# Fitting a minibinder to a PPOX class F420-dependent oxidoreductase

This site on a PPOX class F420-dependent oxidoreductase from Pseudomonadota posed a mixed chemical problem. Exposed hydrophobic side chains lay among lysines and arginines, so a binder had to cover greasy surface without leaving buried charges unpaired.

Target sequence: MPEQVTWPFDPATARYVSLATYRRNGQEVRTPVWLAKFDGNYYLFSEGKAGKVKRIRANGRARLAACDLKGRIRSGWLEAQGRIVEEAELIEKVYAALRQKYRWQMKIGDFFSKISRRYHKRAIIELQVIGVA

Starting minibinder, 92 residues: SEERRRRLYAEILNFLRMQDVPPRIYREVKRRLRRALGLDDDDDDDDEFDDDDYYDDDDDDDDYYDEFDDDDRKLLAALLAMIAFLIRLAAA

Computed backbone of the complex, before any changes:
């Protein structure tokens, strides 16, 4: 199926990505994320108390689209299924992938997160693309 | 140029959103950054990344926005220092 369908954007290379997650009533909430590919899936970090983390924990439904700096949608959507990553070894590989893609921005972000005591409160979300939305 | 200043403004705000900074810090940095870059903007802010996501499914919003703690002050101070540096680098 994926080989016969052209994706509306490449999540591995898109610099700015909008993540859509869904409340219990189906309402969509869009948030900007840094997204990195590892081992066939896509990963982002978020503050552990963020709404997107709560929503993924509750239902896992997600969509992805390329966006600009202001979050304006620039592509069609991919459908994805999400989970919270608990495995310490996978978390480290995810951080390596994020550092490879975002380089010094990731290091600067880690610095600010650490000085505000937020670094260890992050959650890692794994997204498996399941189709074109 | 104004185009470059608006690009820097958007890039910094995008970075803050990627870091999930508390809305009170985001708004304060946004306010100071707009003034520092000379952007005359009470106009609509069409930023799609409002603070809609932050603690929005839950019950106890009022405790979260009460006041800056020491960690918030450290984050704000560090962000403002980075912004001042970036503005000096961008100056012609």

All structures and binding outcomes here came from computed models of the complex, and none was measured.

## Candidate 1: D61F

D61F yielded a binder predicted to grip the target about as firmly as the starting design. Neither aspartate nor phenylalanine made steady contact from this binder loop position, so the ring apparently had nothing to cover. The starting design remained the running best.

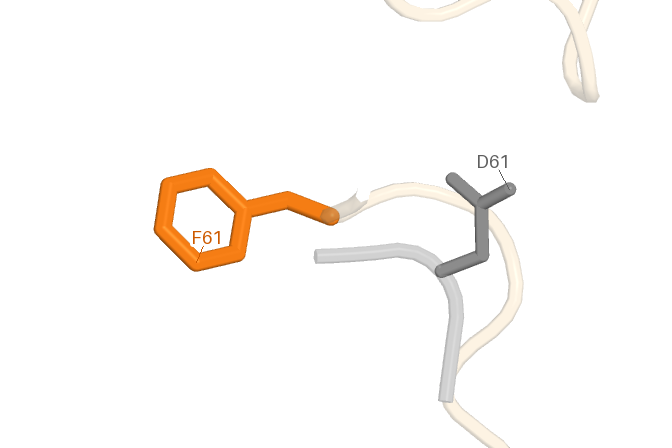
D61F, with the old side chain gray and the new one orange; target residues, blue in close-ups, are too distant to appear here. Throughout, dashed lines are the polar contacts of just the one model drawn; the text goes by what most predictions agree on, which may be fewer bonds.

## Candidate 2: E48D+A78R

On a quick pass, E48D+A78R seemed to hurt predicted binding. The shortened loop residue 48 still lay against target G71 and R72 and added a backbone hydrogen bond with K70. In helix 3, binder A78 had touched target F112, whereas arginine reached to I115 instead. Giving up that nonpolar contact may have been costly, but neither substitution was tested alone. Both were dropped.

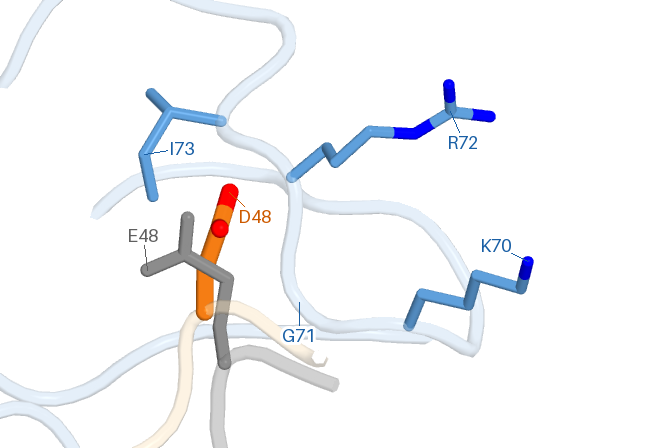
E48D beside target K70, G71, R72 and I73.

## Candidate 3: N14I

Following N14I, the binder was expected to hold the target more tightly. In helix 1, asparagine had rested against target Y16 and L69 and hydrogen-bonded to the L69 backbone. Isoleucine gave up the bond, kept both neighbours and also reached target P32. An aromatic ring, a proline and a leucine make a largely nonpolar patch, which probably suited a hydrocarbon better than an amide. N14I was carried forward.

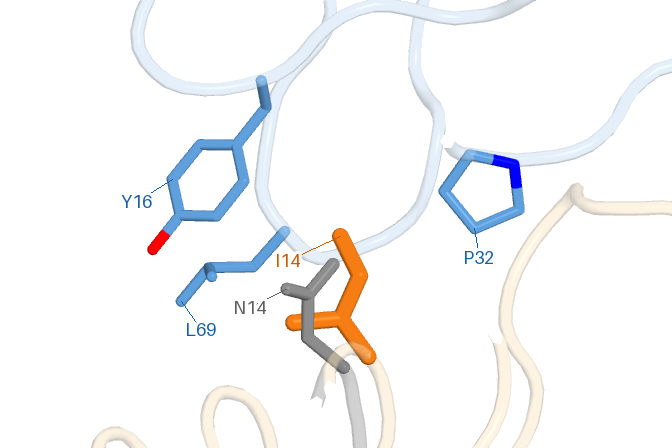
N14I among target Y16, P32 and L69.

## Candidate 4: D71Y

In the presence of D71Y, modelled binding appeared unaffected. Tyrosine in helix 3 lay against target S116 and R117, as aspartate had, but lost the salt bridge to R117. That ion pair may have been worth little, or the ring may have compensated. The running best stood.

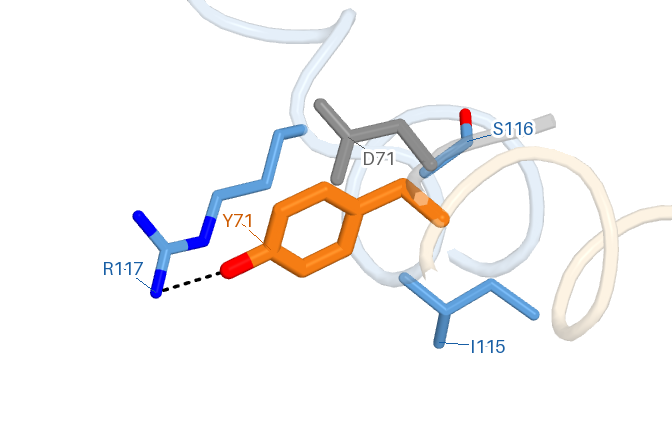
D71Y near target I115, S116 and R117.

## Candidate 5: D56L+L79F

D56L+L79F gave a computed grip much like that of the running best. Binder loop residue D56 had only grazed target R23, K54 and R55, and leucine found no lasting partner. In helix 3, phenylalanine met target F112 just as leucine had, with no evident reward for pairing aromatic rings. Neither substitution was kept.

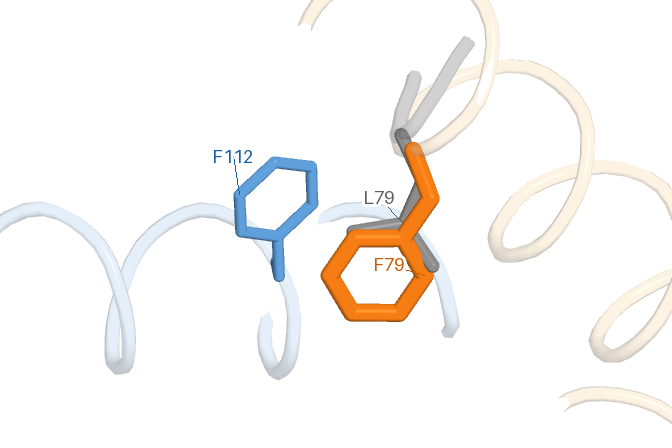
L79F next to target F112.

## Candidate 6: E48Y+Y54I

At a glance, E48Y+Y54I seemed binding-neutral in the prediction. In the binder loop, Y48 kept the backbone hydrogen bond with target K70 and added packing against G71 and R72. Binder I54 stayed on target K54 but lost tyrosine's contacts with K49 and A50. Gains and losses may have cancelled, and the pair was set aside.

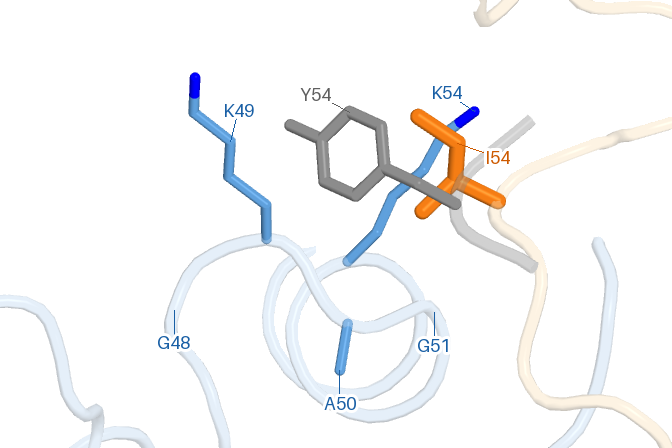
Y54I with target K49, A50, G51 and K54.

## Candidate 7: Q19V+D59F

After Q19V+D59F, the design was expected to bind about as tightly as the running best. Position 19 in helix 1 exchanged contact with target G109 for W34, while binder loop position 59 had no stable contact before or after. The extra hydrophobicity brought no apparent benefit and was not retained.

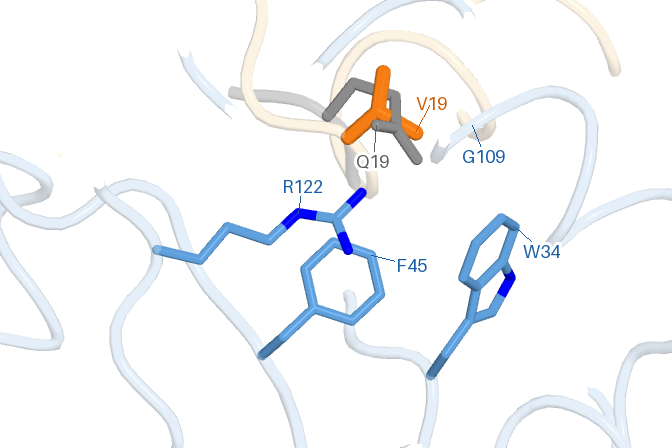
Q19V near target W34, F45, G109 and R122.

## Candidate 8: D52S+L75F

With D52S+L75F present, predicted binding appeared diminished. Binder loop residue D52 had formed salt bridges with target K52 and R55 and hydrogen bonds to the backbone of G51 and K52. Serine replaced this network with a hydrogen bond to target R23. In helix 3, F75 kept leucine's partners, target F112 and S116. Losing the carboxylate seemed the likelier cause, although the bulkier ring could have contributed. Both were discarded.

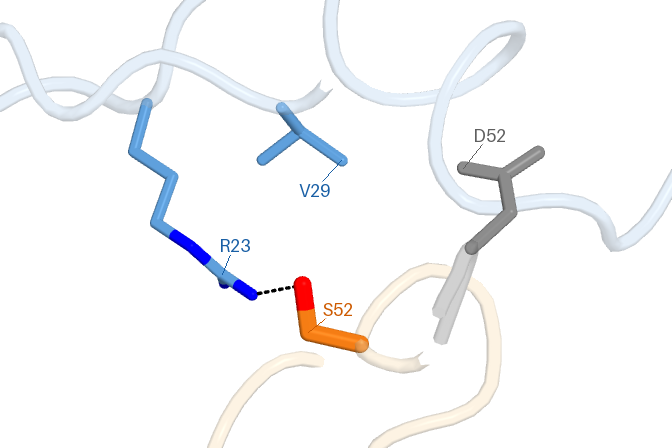
D52S near target R23 and V29, with the old binder laid onto the new pose.

## Candidate 9: E11F+M18F

E11F+M18F produced a binder modelled to grip less firmly than the running best. In helix 1, E11 had made a salt bridge with target R15, hydrogen-bonded to Y16 and touched L69; phenylalanine did none of this. Binder F18 added target Y16 to methionine's P32, V33 and W34, but neighbouring binder I14 lost Y16 and P32. Crowding by the ring, loss of the glutamate, or both could explain the result. The pair was dropped.

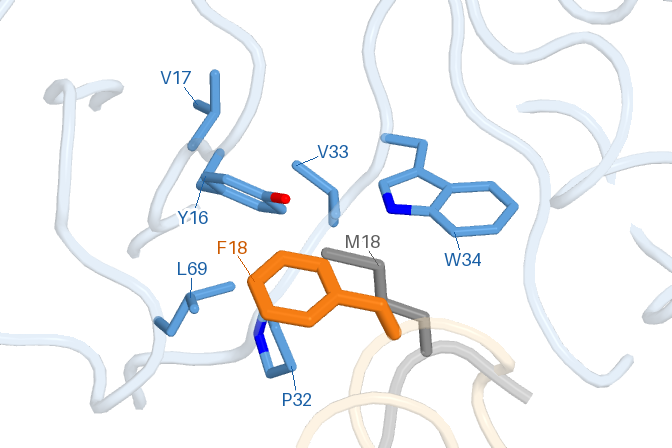
M18F among target Y16, P32, V33, W34 and L69.

## Candidate 10: E48Q

A quick look at E48Q suggested no real change in predicted binding. Glutamine touched target R72 and preserved the loop's hydrogen bond with target K70. That bond joined backbone to backbone, which may explain why the side-chain charge was dispensable. The running best was unchanged.

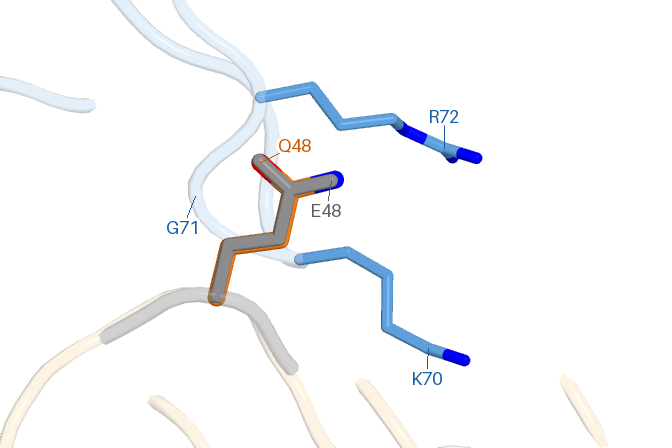
E48Q beside target K70, G71 and R72.

## Candidate 11: F15Y

Following F15Y, computed binding stayed level with the running best. Phenylalanine in helix 1 had nestled against target W34, I108, G109 and F112. Tyrosine kept W34 and I108 and hydrogen-bonded to the target backbone at Q105 and G109, but lost F112. The new bonds perhaps only repaid the lost packing and the cost of desolvating a hydroxyl. Phenylalanine stayed.

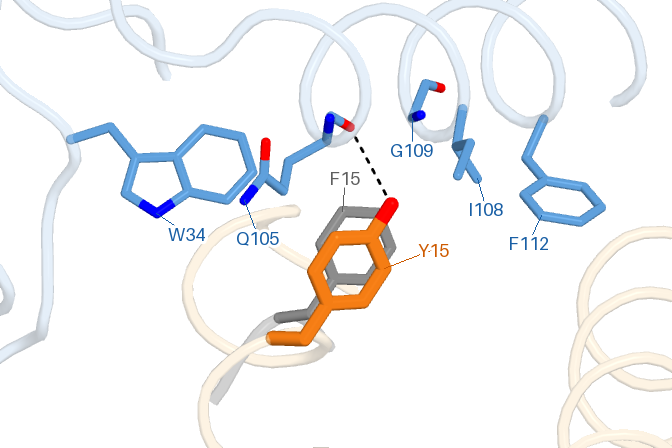
F15Y with target W34, Q105, I108, G109 and F112.

## Candidate 12: M18I+D52E

In the presence of M18I+D52E, predicted binding appeared greatly enhanced. In helix 1, isoleucine kept target P32, V33 and W34 and added Y16. Phenylalanine had reached the same residues, but this time binder I14 kept its contacts, suggesting a better fit for the compact side chain.

In the binder loop, E52 preserved the salt bridges with target K52 and R55 while giving up the hydrogen bond to G51. Its extra length may have let the loop settle differently, since binder Y54 gained contact with target E47. Neither substitution could be credited alone, and both joined N14I in the running best.

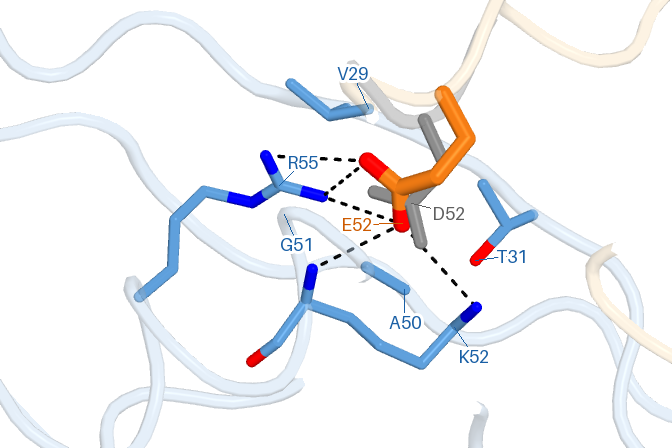
D52E among target T31, A50, G51, K52 and R55.

## Candidate 13: D46E

D46E yielded a binder predicted to hold on about as firmly as the new running best. The loop aspartate had merely brushed target K70, and glutamate made no persistent contact, so the extra reach apparently went unused. It was not adopted.

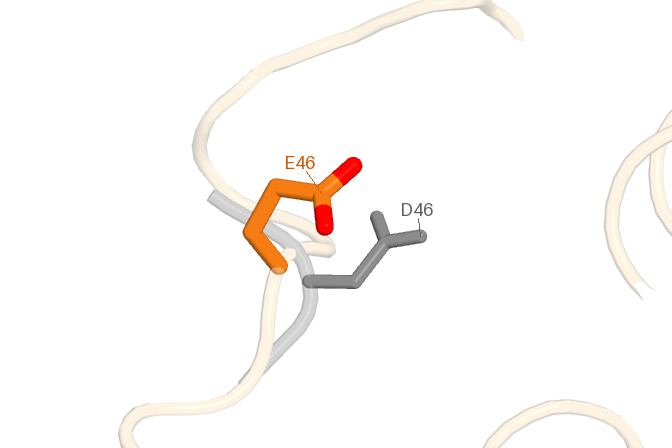
D46E, with no target residue near enough to draw.

## Candidate 14: F49E+D72Q

On first inspection, F49E+D72Q seemed to weaken modelled binding. Binder loop residue F49 had covered target T31, P32, C67, K70 and G71, and D72 in helix 3 had paired with target R118. Neither replacement held a steady contact. Glutamate was probably a poor stand-in for a broad nonpolar ring, but the lost salt bridge may also have mattered. Both were rejected.

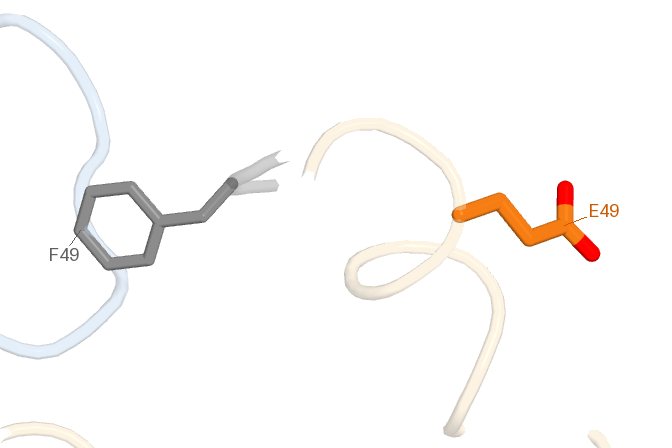
F49E, with the old binder laid onto the new pose and no target residue near enough to draw.

## Candidate 15: R17H+Y54F

After R17H+Y54F, the design was expected to bind less tightly. Histidine in helix 1 touched target P32, as arginine had. In the binder loop, F54 still lay against target E47 and K49 but lacked tyrosine's hydrogen bonds to E47 and R118. That pointed to the hydroxyl without clearing R17H. The earlier candidate containing Y54I had been tolerated, but those bonds had not yet formed. This pair was dropped.

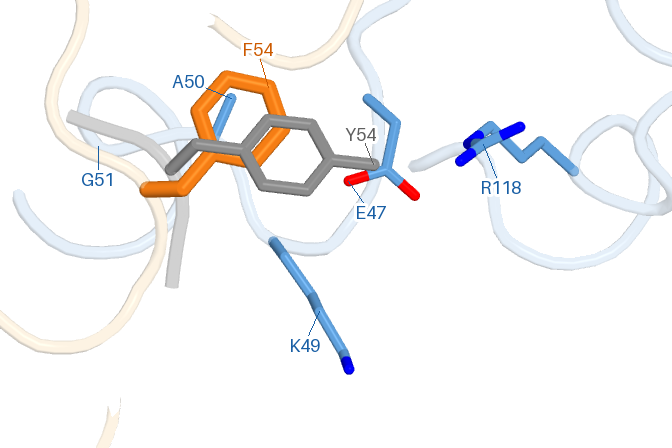
Y54F near target E47, K49, A50, G51 and R118.

## Candidate 16: K74R+R88A

With K74R+R88A in helix 3, computed binding appeared unaffected. Binder R74 made fuller contact with target I115 than lysine had, but sat near the like charge of target R117, possibly offsetting any gain. Binder position 88 had no regular partner in either form. Neither was kept.

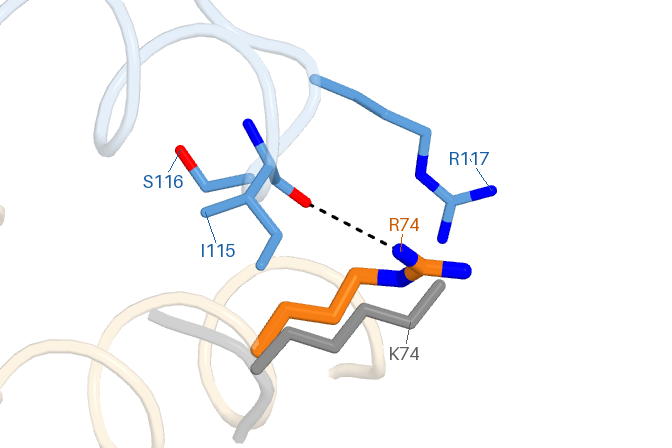
K74R beside target I115, S116 and R117.

## The overall best: N14I+M18I+D52E

Candidate 12 was the overall best, with a confidently modelled interface and far better predicted binding than the start.

Final sequence: SEERRRRLYAEILIFLRIQDVPPRIYREVKRRLRRALGLDDDDDDDDEFDDEDYYDDDDDDDDYYDEFDDDDRKLLAALLAMIAFLIRLAAA

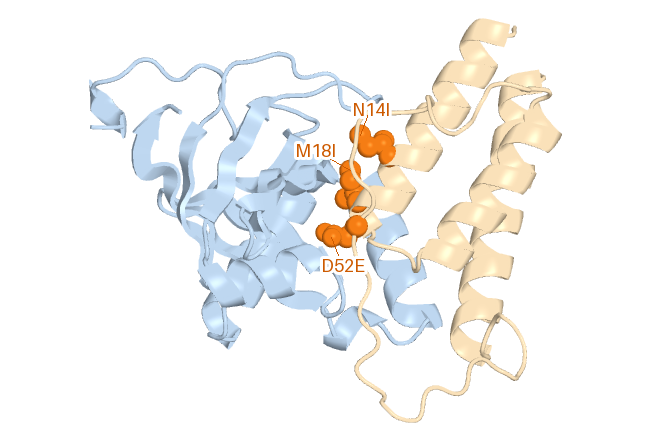
The final complex, with the target pale blue, the binder pale orange and the substituted side chains as orange spheres.

## What this target wanted

The predictions favored compact hydrophobic side chains at binder positions 14 and 18, over the target patch formed by Y16, P32, V33, W34 and L69. Binder position 15 accepted phenylalanine or tyrosine against target W34 and I108, while binder L75, A78, L79 and M82 covered target F112.

In the binder loop, they favored an aromatic ring at 49, an acid at 52 facing target K52 and R55, and a tyrosine at 54 bonding to target E47 and R118. These preferences, like that at 18, were inferred from paired substitutions. Binder D20 also paired with target K52 but was never varied.

Predicted binding fell in candidates that removed those loop interactions, put phenylalanines at binder positions 11 and 18, or placed arginine at 78, making these the changes to avoid. Adding hydrophobic groups where the loop made no steady contact offered no predicted gain.